# Editing a minibinder against a cyanobacterial DUF2815 protein

A tryptophan, two places along a strand from a tyrosine, marks the binding site on this DUF2815 domain-containing protein from Cyanophyceae. The surrounding loops carry both acidic and basic side chains.

Target sequence: MAKDIFRTPLAEVRWAHLITPRHQLDKSKPKAWTCDLLLPNNNEQAQSFLLAMEDQFIALHGSRKRRAEKGFPWKPDKEKPSELTAVRFKVPQFQRRDGSLSEGPRIVDAKKQPWEGAAIGNGSKVVVAFDIYDWDGENGCGMTFQPRAVQVVEFVPYEQVDPTDSFEEQEGYTAAGGWDVDDDEEAAF

Starting binder sequence: DRYDRHLREFARRFYPEYMEAAARGEGLPDLNAMIDAMLDMMGEDDDDLKQRLYNRARNDPDFFR

Modelled complex:
């Protein structure tokens, strides 16, 4: 059965775990692919998107059901609450009966070519295609945005802090030649 | 139970291969993992709810029908 697929505006992404699913803090929870999109509060396209998602809530649950405290997958940004709304996307990983693992969202570049596996760093600009999982729990109803595809339009590489960046090259042992005193040969850390 | 309905809907929408296996009378897929995924998508942290769903699904051979 076909599902309705929604698309975000182009937005800055933060905390993207869209290639390798991340461990969650609660270790009883499955690994999940996640990201946050940062929607500016003063941007008309971004605010129209959030209003459309509120309309989807009403379409899915009706106007009389109580929304759970976490019933919207968005909230004011923790760091810049007056400027930004953070929208969370999440899909858990699970193991199929045959032992295989479920797949995350399909990732493409601006020309819709397959993404080549580089981690997507904070500050990248993306569009997320997603569906809505509607739920109605004991403490109210809500929605979760499940990412199905991501288009990376502007790429900022994931910045991994290399603790050796502060080290100076020195004379001494290298794997290539024992005690080698020369310049830019690399040694294992 | 509203969570029984949600779990069946979750399976139908996202994991139709589990529904096909159940319809053929084959062993259920990793049902606890599906329950974990559903509760995570709902933001539910209640351990007693989780145990009730594990027990309900294990003890009902028609759960996915």
């Amino acid at each position: 059965m076909a599902k309705d697929i929604f698309r975000t505006p182009l937005a800055e992404v933060r905390w993207a775990h869209l290639i390798t699913p991340r461990h969650q803090l609660d270790k009883s929870k499955p690994k999940a692919w996640t990201c946050d999109l940062l929607l500016p509060n003063n941007n008309e396209q971004a605010q129209s998107f959030l209003l459309a998602m509120e309309d989807q809530f009403i379409a899915l649950h009706g106007s009389r059901k109580r929304r759970a405290e976490k019933g919207f997958p968005w909230k004011p940004d923790k760091e810049k609450p007056s400027e930004l709304t953070a929208v969370r996307f999440k899909v858990p990983q699970f193991q199929r009966r045959d032992g295989s693992l479920s797949e995350g969202p399909r990732i493409v570049d601006a020309k819709k070519q397959p993404w080549e596996g580089a981690a997507i760093g904070n500050g990248s600009k993306v569009v997320v295609a997603f569906d809505i999982y509607d739920w109605d729990g004991e403490n109210g109803c809500g929605m979760t945005f499940q990412p199905r595809a991501v288009q990376v339009v502007e790429f900022v590489p994931y910045e991994q802090v290399d603790p050796t960046d502060s080290f100076e090259e020195q004379e001494g042992y290298t794997a290539a030649g024992g005690w080698d005193v020369d310049d830019d040969e690399e040694a294992a850390f | 139970d509203r969570y029984d309905r949600h779990l069946r809907e979750f399976a139908r929408r996202f994991y139709p291969e589990y529904m096909e296996a159940a319809a053929r009378g084959e062993g259920l897929p990793d049902l606890n993992a599906m329950i974990d995924a559903m509760l995570d998508m709902m933001g539910e942290d209640d351990d007693d709810l989780k145990q009730r769903l594990y027990n309900r699904a294990r003890n009902d051979p028609d759960f996915f029908r």

The 65-residue binder laid its first and third helices against the target's Y133 and W135, while its second helix faced the loop from F94 to R97. Each candidate was made from the best design so far, the incumbent, and compared with it. All structures and changes in binding described here were predicted, not measured.

## F to Y at position 14, K to R at position 50

Together, these edits appeared inconsequential for predicted binding. In helix 1, the binder's F14 had touched the target's K3, D131, Y133 and Q146. Tyrosine kept the last two contacts and added a hydrogen bond to Q146. In helix 4, R50 rested against the target's S28, to which K50 had hydrogen-bonded. Gains and losses may have offset each other, and the starting design stayed.

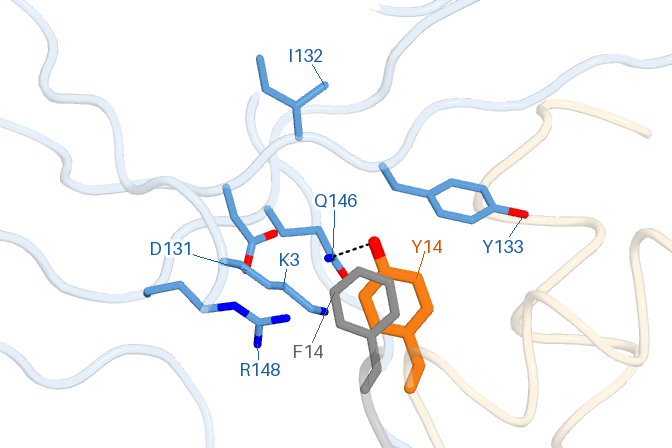
F to Y at position 14, with the old side chain gray, the new one orange and target residues, including Y133 and Q146, blue. Only one of the repeated predictions is pictured each time, with dashes for its possible hydrogen bonds; the description keeps to bonds found in a majority of the models.

## Y to D at position 18

Given this edit in helix 2, the candidate was expected to far surpass the incumbent in binding. Tyrosine had lain against the target's F94 and R96 and hydrogen-bonded to the backbone of Q95. Aspartate instead nestled against R96 and R97, bonding to the backbone of R97. A short acidic side chain plausibly suited this arginine-bearing loop, although no salt bridge was assigned to it. The binder's F10 also gained contact with F94. The candidate became the incumbent.

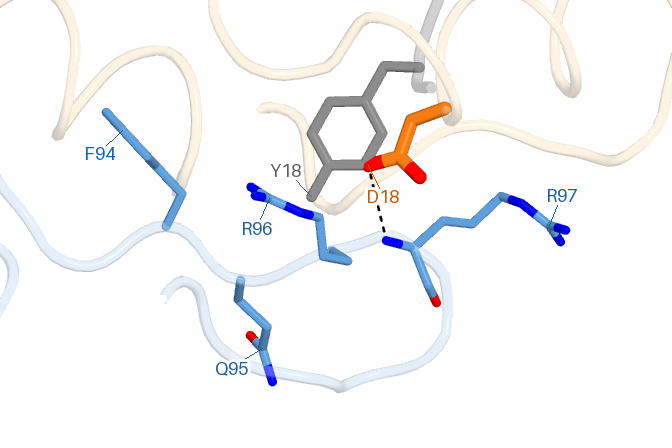
Y to D at position 18, beside target residues F94 to R97.

## D to N at position 36

Once this edit was made in helix 3, the modelled interaction was strengthened. Aspartate had only grazed the target's S28 and P30, whereas asparagine hydrogen-bonded to the backbone of S28. The amide is neutral and can donate a hydrogen bond, so either the new bond or the removal of charge could have helped. The gain came despite lost salt bridges to the target's R97 and E138, and N36 was carried forward.

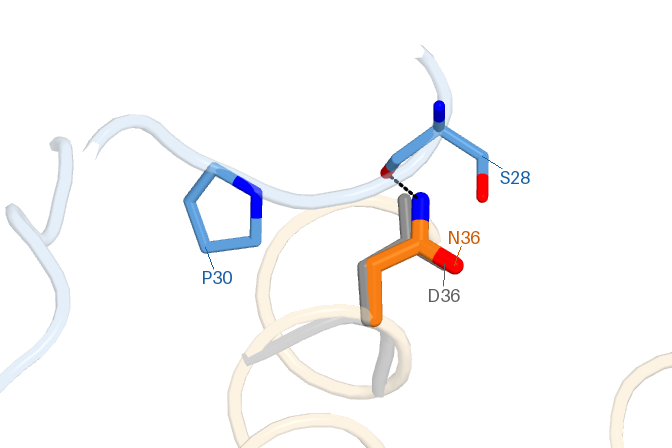
D to N at position 36, near target S28 and P30.

## H to Q at position 6, L to E at position 28

This candidate's predicted affinity was higher than the incumbent's. In helix 1, glutamine retained histidine's hydrogen bond to the backbone of the target's D136 but gave up contact with W135. In a binder loop, L28 had scarcely reached the target's R97, while E28 made a backbone hydrogen bond with it. Neither edit could be credited alone, and both entered the incumbent.

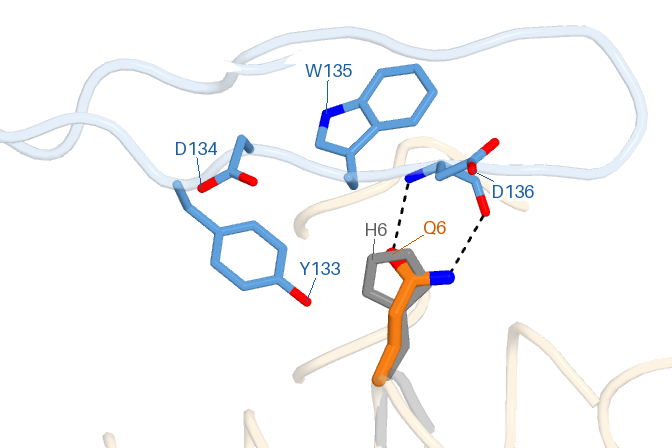
H to Q at position 6, along target residues Y133 to D136.

## Y to H at position 15, D to E at position 18

When modelled, this pair appeared to impair binding severely. The binder's loop residue 15 still touched the target's F94 as histidine. Glutamate at 18 remained against R97 but lost both the R96 contact and the backbone hydrogen bond. Its extra methylene may have misplaced the carboxylate, though the smaller ring at 15 could also have contributed. Neither edit was kept.

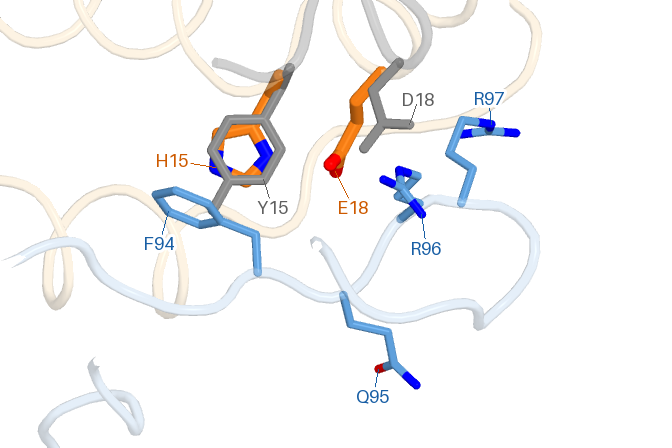
D to E at position 18 and Y to H at position 15, facing target residues F94 to R97.

## N to S at position 36

Serine appeared to make little difference to computed binding. It lost asparagine's hydrogen bond to the target's S28 and merely brushed S28 and P30. That bond therefore seemed dispensable, suggesting that the earlier gain owed more to removing aspartate's charge. The incumbent retained N36.

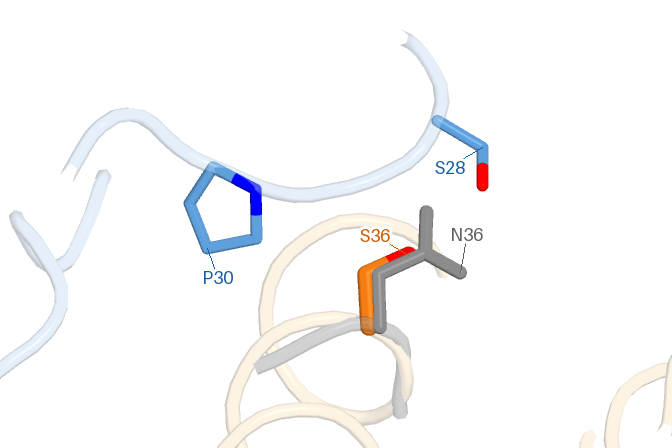
N to S at position 36, near target S28 and P30.

## D to E at position 40

With this edit in helix 3, the candidate was expected to roughly equal the incumbent. Aspartate had hydrogen-bonded to the target's Q24 and formed salt bridges with K29 and K90. Glutamate lost K29 but kept the other two links, adding packing and a backbone hydrogen bond with K90. The site seemed to have room for a longer acid, but D40 stayed.

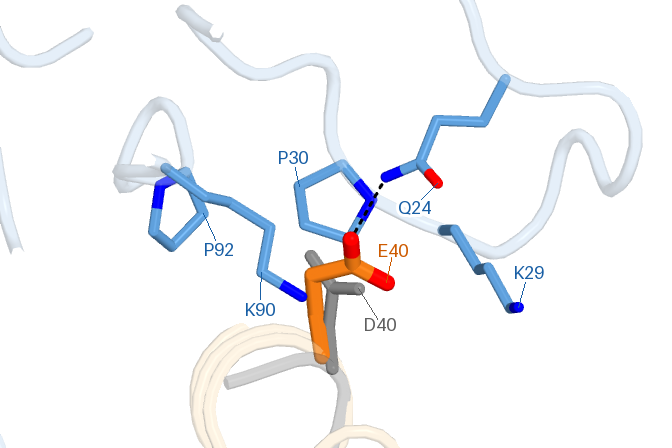
D to E at position 40, among target Q24, K29, P30 and K90.

## F to M at position 10

This edit in helix 1 greatly undermined the predicted interaction. Phenylalanine had packed against the target's F94 and Y133. With methionine, the binder could not be placed reliably, so no new contacts could be read. A flexible chain was presumably a poor substitute for a flat, rigid ring against two aromatic partners. F10 was retained.

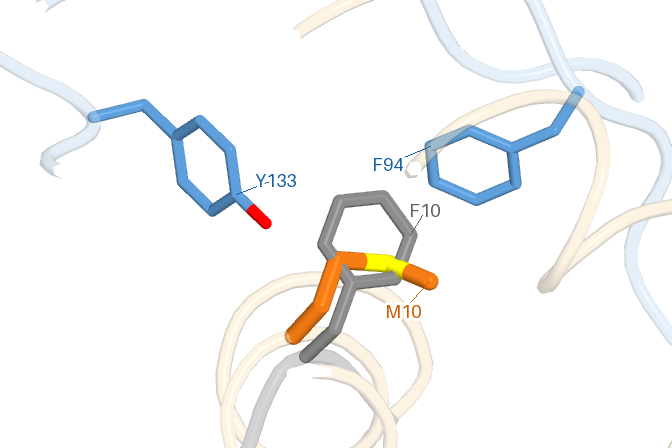
F to M at position 10, with target F94 and Y133.

## D to S at position 40

The serine variant's computed affinity was about the same as the incumbent's. Both salt bridges and the bond to the target's Q24 disappeared, but S40 touched K29 and hydrogen-bonded with K90. The binder's E44 also gained a backbone hydrogen bond with K29. Neutral polar contacts could apparently stand in for the ion pairs. The incumbent was unchanged.

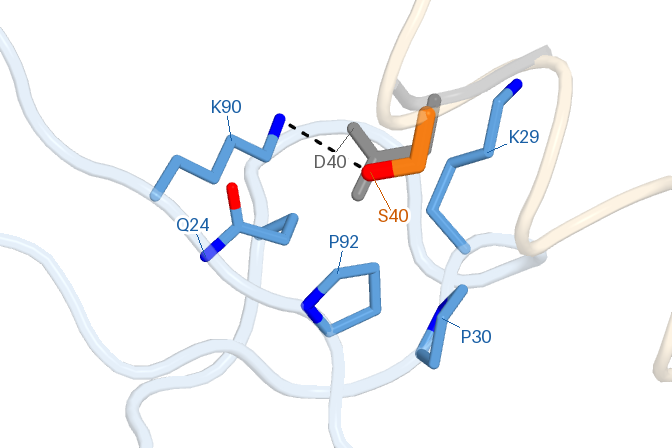
D to S at position 40, among target Q24, K29, P30 and K90.

## D to A at position 18

Modelling this edit suggested a large loss of binding, and it yielded no trustworthy arrangement of the complex. Alanine removed the carboxylate from a residue that had met the target's R96 and R97. The benefit of replacing tyrosine thus seemed to involve more than shedding bulk. D18 remained.

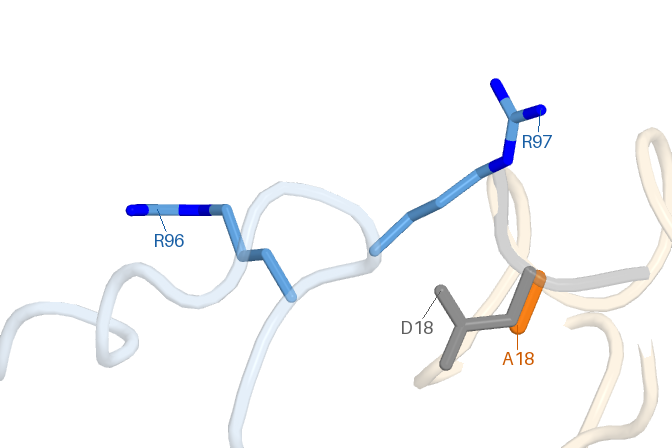
D to A at position 18, with target R96 and R97.

## Y to D at position 3, D to E at position 18

The combination appeared detrimental to predicted binding. In helix 1, D3 preserved tyrosine's hydrogen bond to the backbone of the target's E138, but lost contact with G137 and brought a negative charge close to that glutamate. E18 again lacked the R96 contact and the bond to R97. Either repulsion or poorer fit could have been responsible, and both edits were dropped.

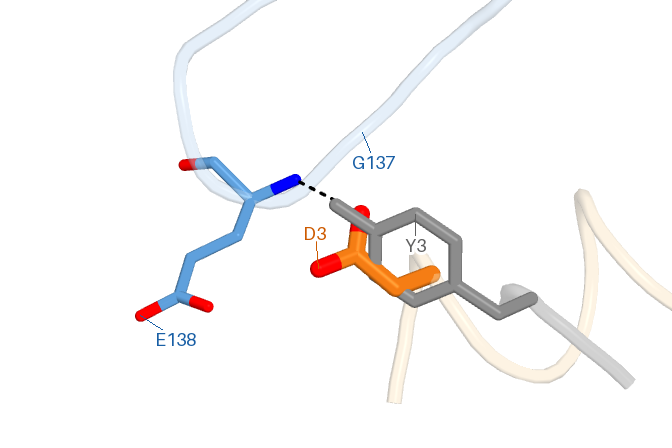
Y to D at position 3, beside target G137 and E138.

## F to Y at position 14, D to E at position 45

Given these edits, the candidate was expected to bind about as well as the incumbent. Y14 kept the ring's contacts with the target's F94, Y133 and Q146, again hydrogen-bonding to Q146. In a binder loop, E45 preserved the salt bridge to the target's K29 and escaped the nearby negative charge of D26. The contacts looked favorable and did not explain the absence of a gain. Neither edit was adopted.

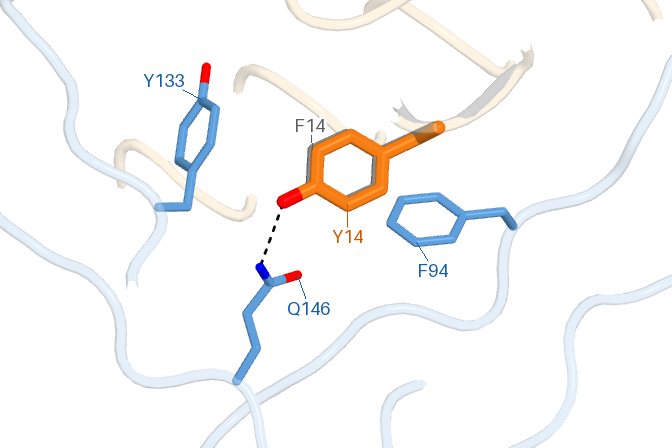
F to Y at position 14, against target F94, Y133 and Q146.

## E to Q at position 28

After this edit, the modelled interaction was essentially preserved. Glutamine lost the backbone hydrogen bond with the target's R97 and made only glancing contact. Neither that bond nor the negative charge seemed essential, but E28 stayed in place.

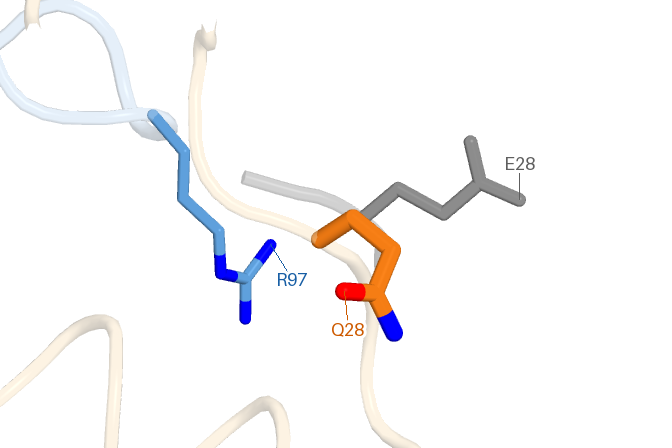
E to Q at position 28, near target R97.

## D to R at position 18, E to D at position 26

Predicted affinity for this candidate was far lower than the incumbent's. R18 held no stable contact with the target, nor did the binder's loop residue D26, where glutamate had only skimmed R97. The binder's F10 and F14 also lost the target's F94. Repulsion between R18 and the target's arginines was a plausible cause, although the edits were not separated. Both were discarded.

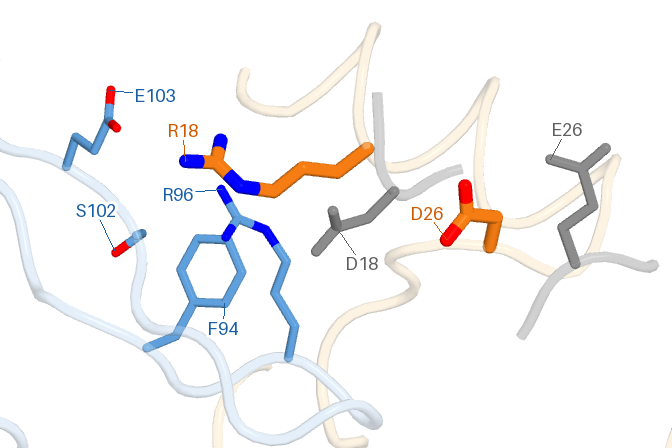
D to R at position 18 and E to D at position 26, with the old binder laid onto the new pose and target F94, R96, S102 and E103 drawn.

## E to V at position 26

In the model, valine appeared to leave binding unaffected. Like glutamate, it lay at the fringe of the target's R97, where side-chain chemistry probably mattered little. The incumbent stood.

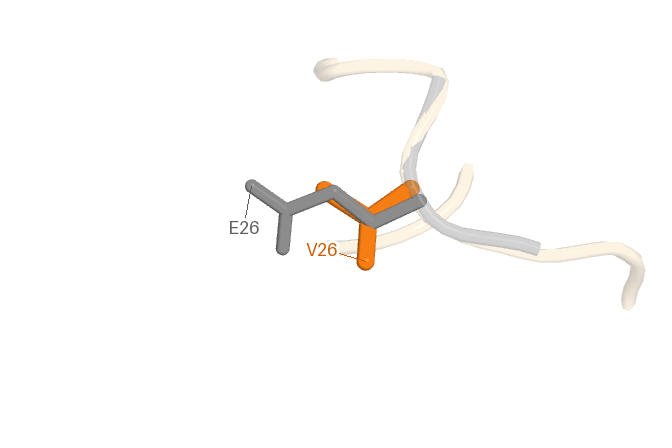
E to V at position 26, with no target residue close enough to be drawn.

## What the predictions favor

The best design carried four edits: H to Q at position 6, Y to D at 18, L to E at 28 and D to N at 36. It was predicted to bind far better than the start, with a confidently modelled interface.

Final binder sequence: DRYDRQLREFARRFYPEDMEAAARGEGEPDLNAMINAMLDMMGEDDDDLKQRLYNRARNDPDFFR

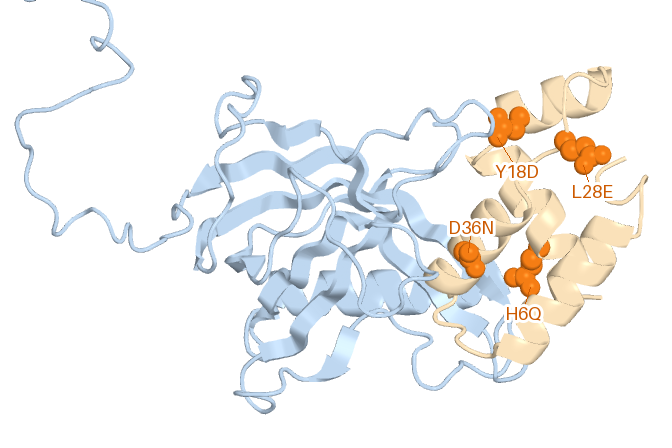
The final complex, with the target pale blue, the binder pale orange and the side chains that differ from the start as orange spheres.

The predictions favor an aromatic center, with the binder's F10 against the target's F94 and Y133, and phenylalanine or tyrosine at 14. The binder's M41 and M42 completed this patch, reaching Y133 and W135 respectively, but were never varied. Beside the target's R96 and R97, the clear preference is for aspartate at binder position 18. A neutral polar residue, asparagine or serine, is favored at 36. Q6 and E28 helped as a pair, while positions 26, 28 and 40 tolerated the loss of their charge.

The edits to avoid are methionine at 10, alanine or a return to tyrosine at 18, and aspartate at 36. Glutamate or arginine at 18, histidine at 15 and aspartate at 3 are also suspect, though each was tried only alongside another edit.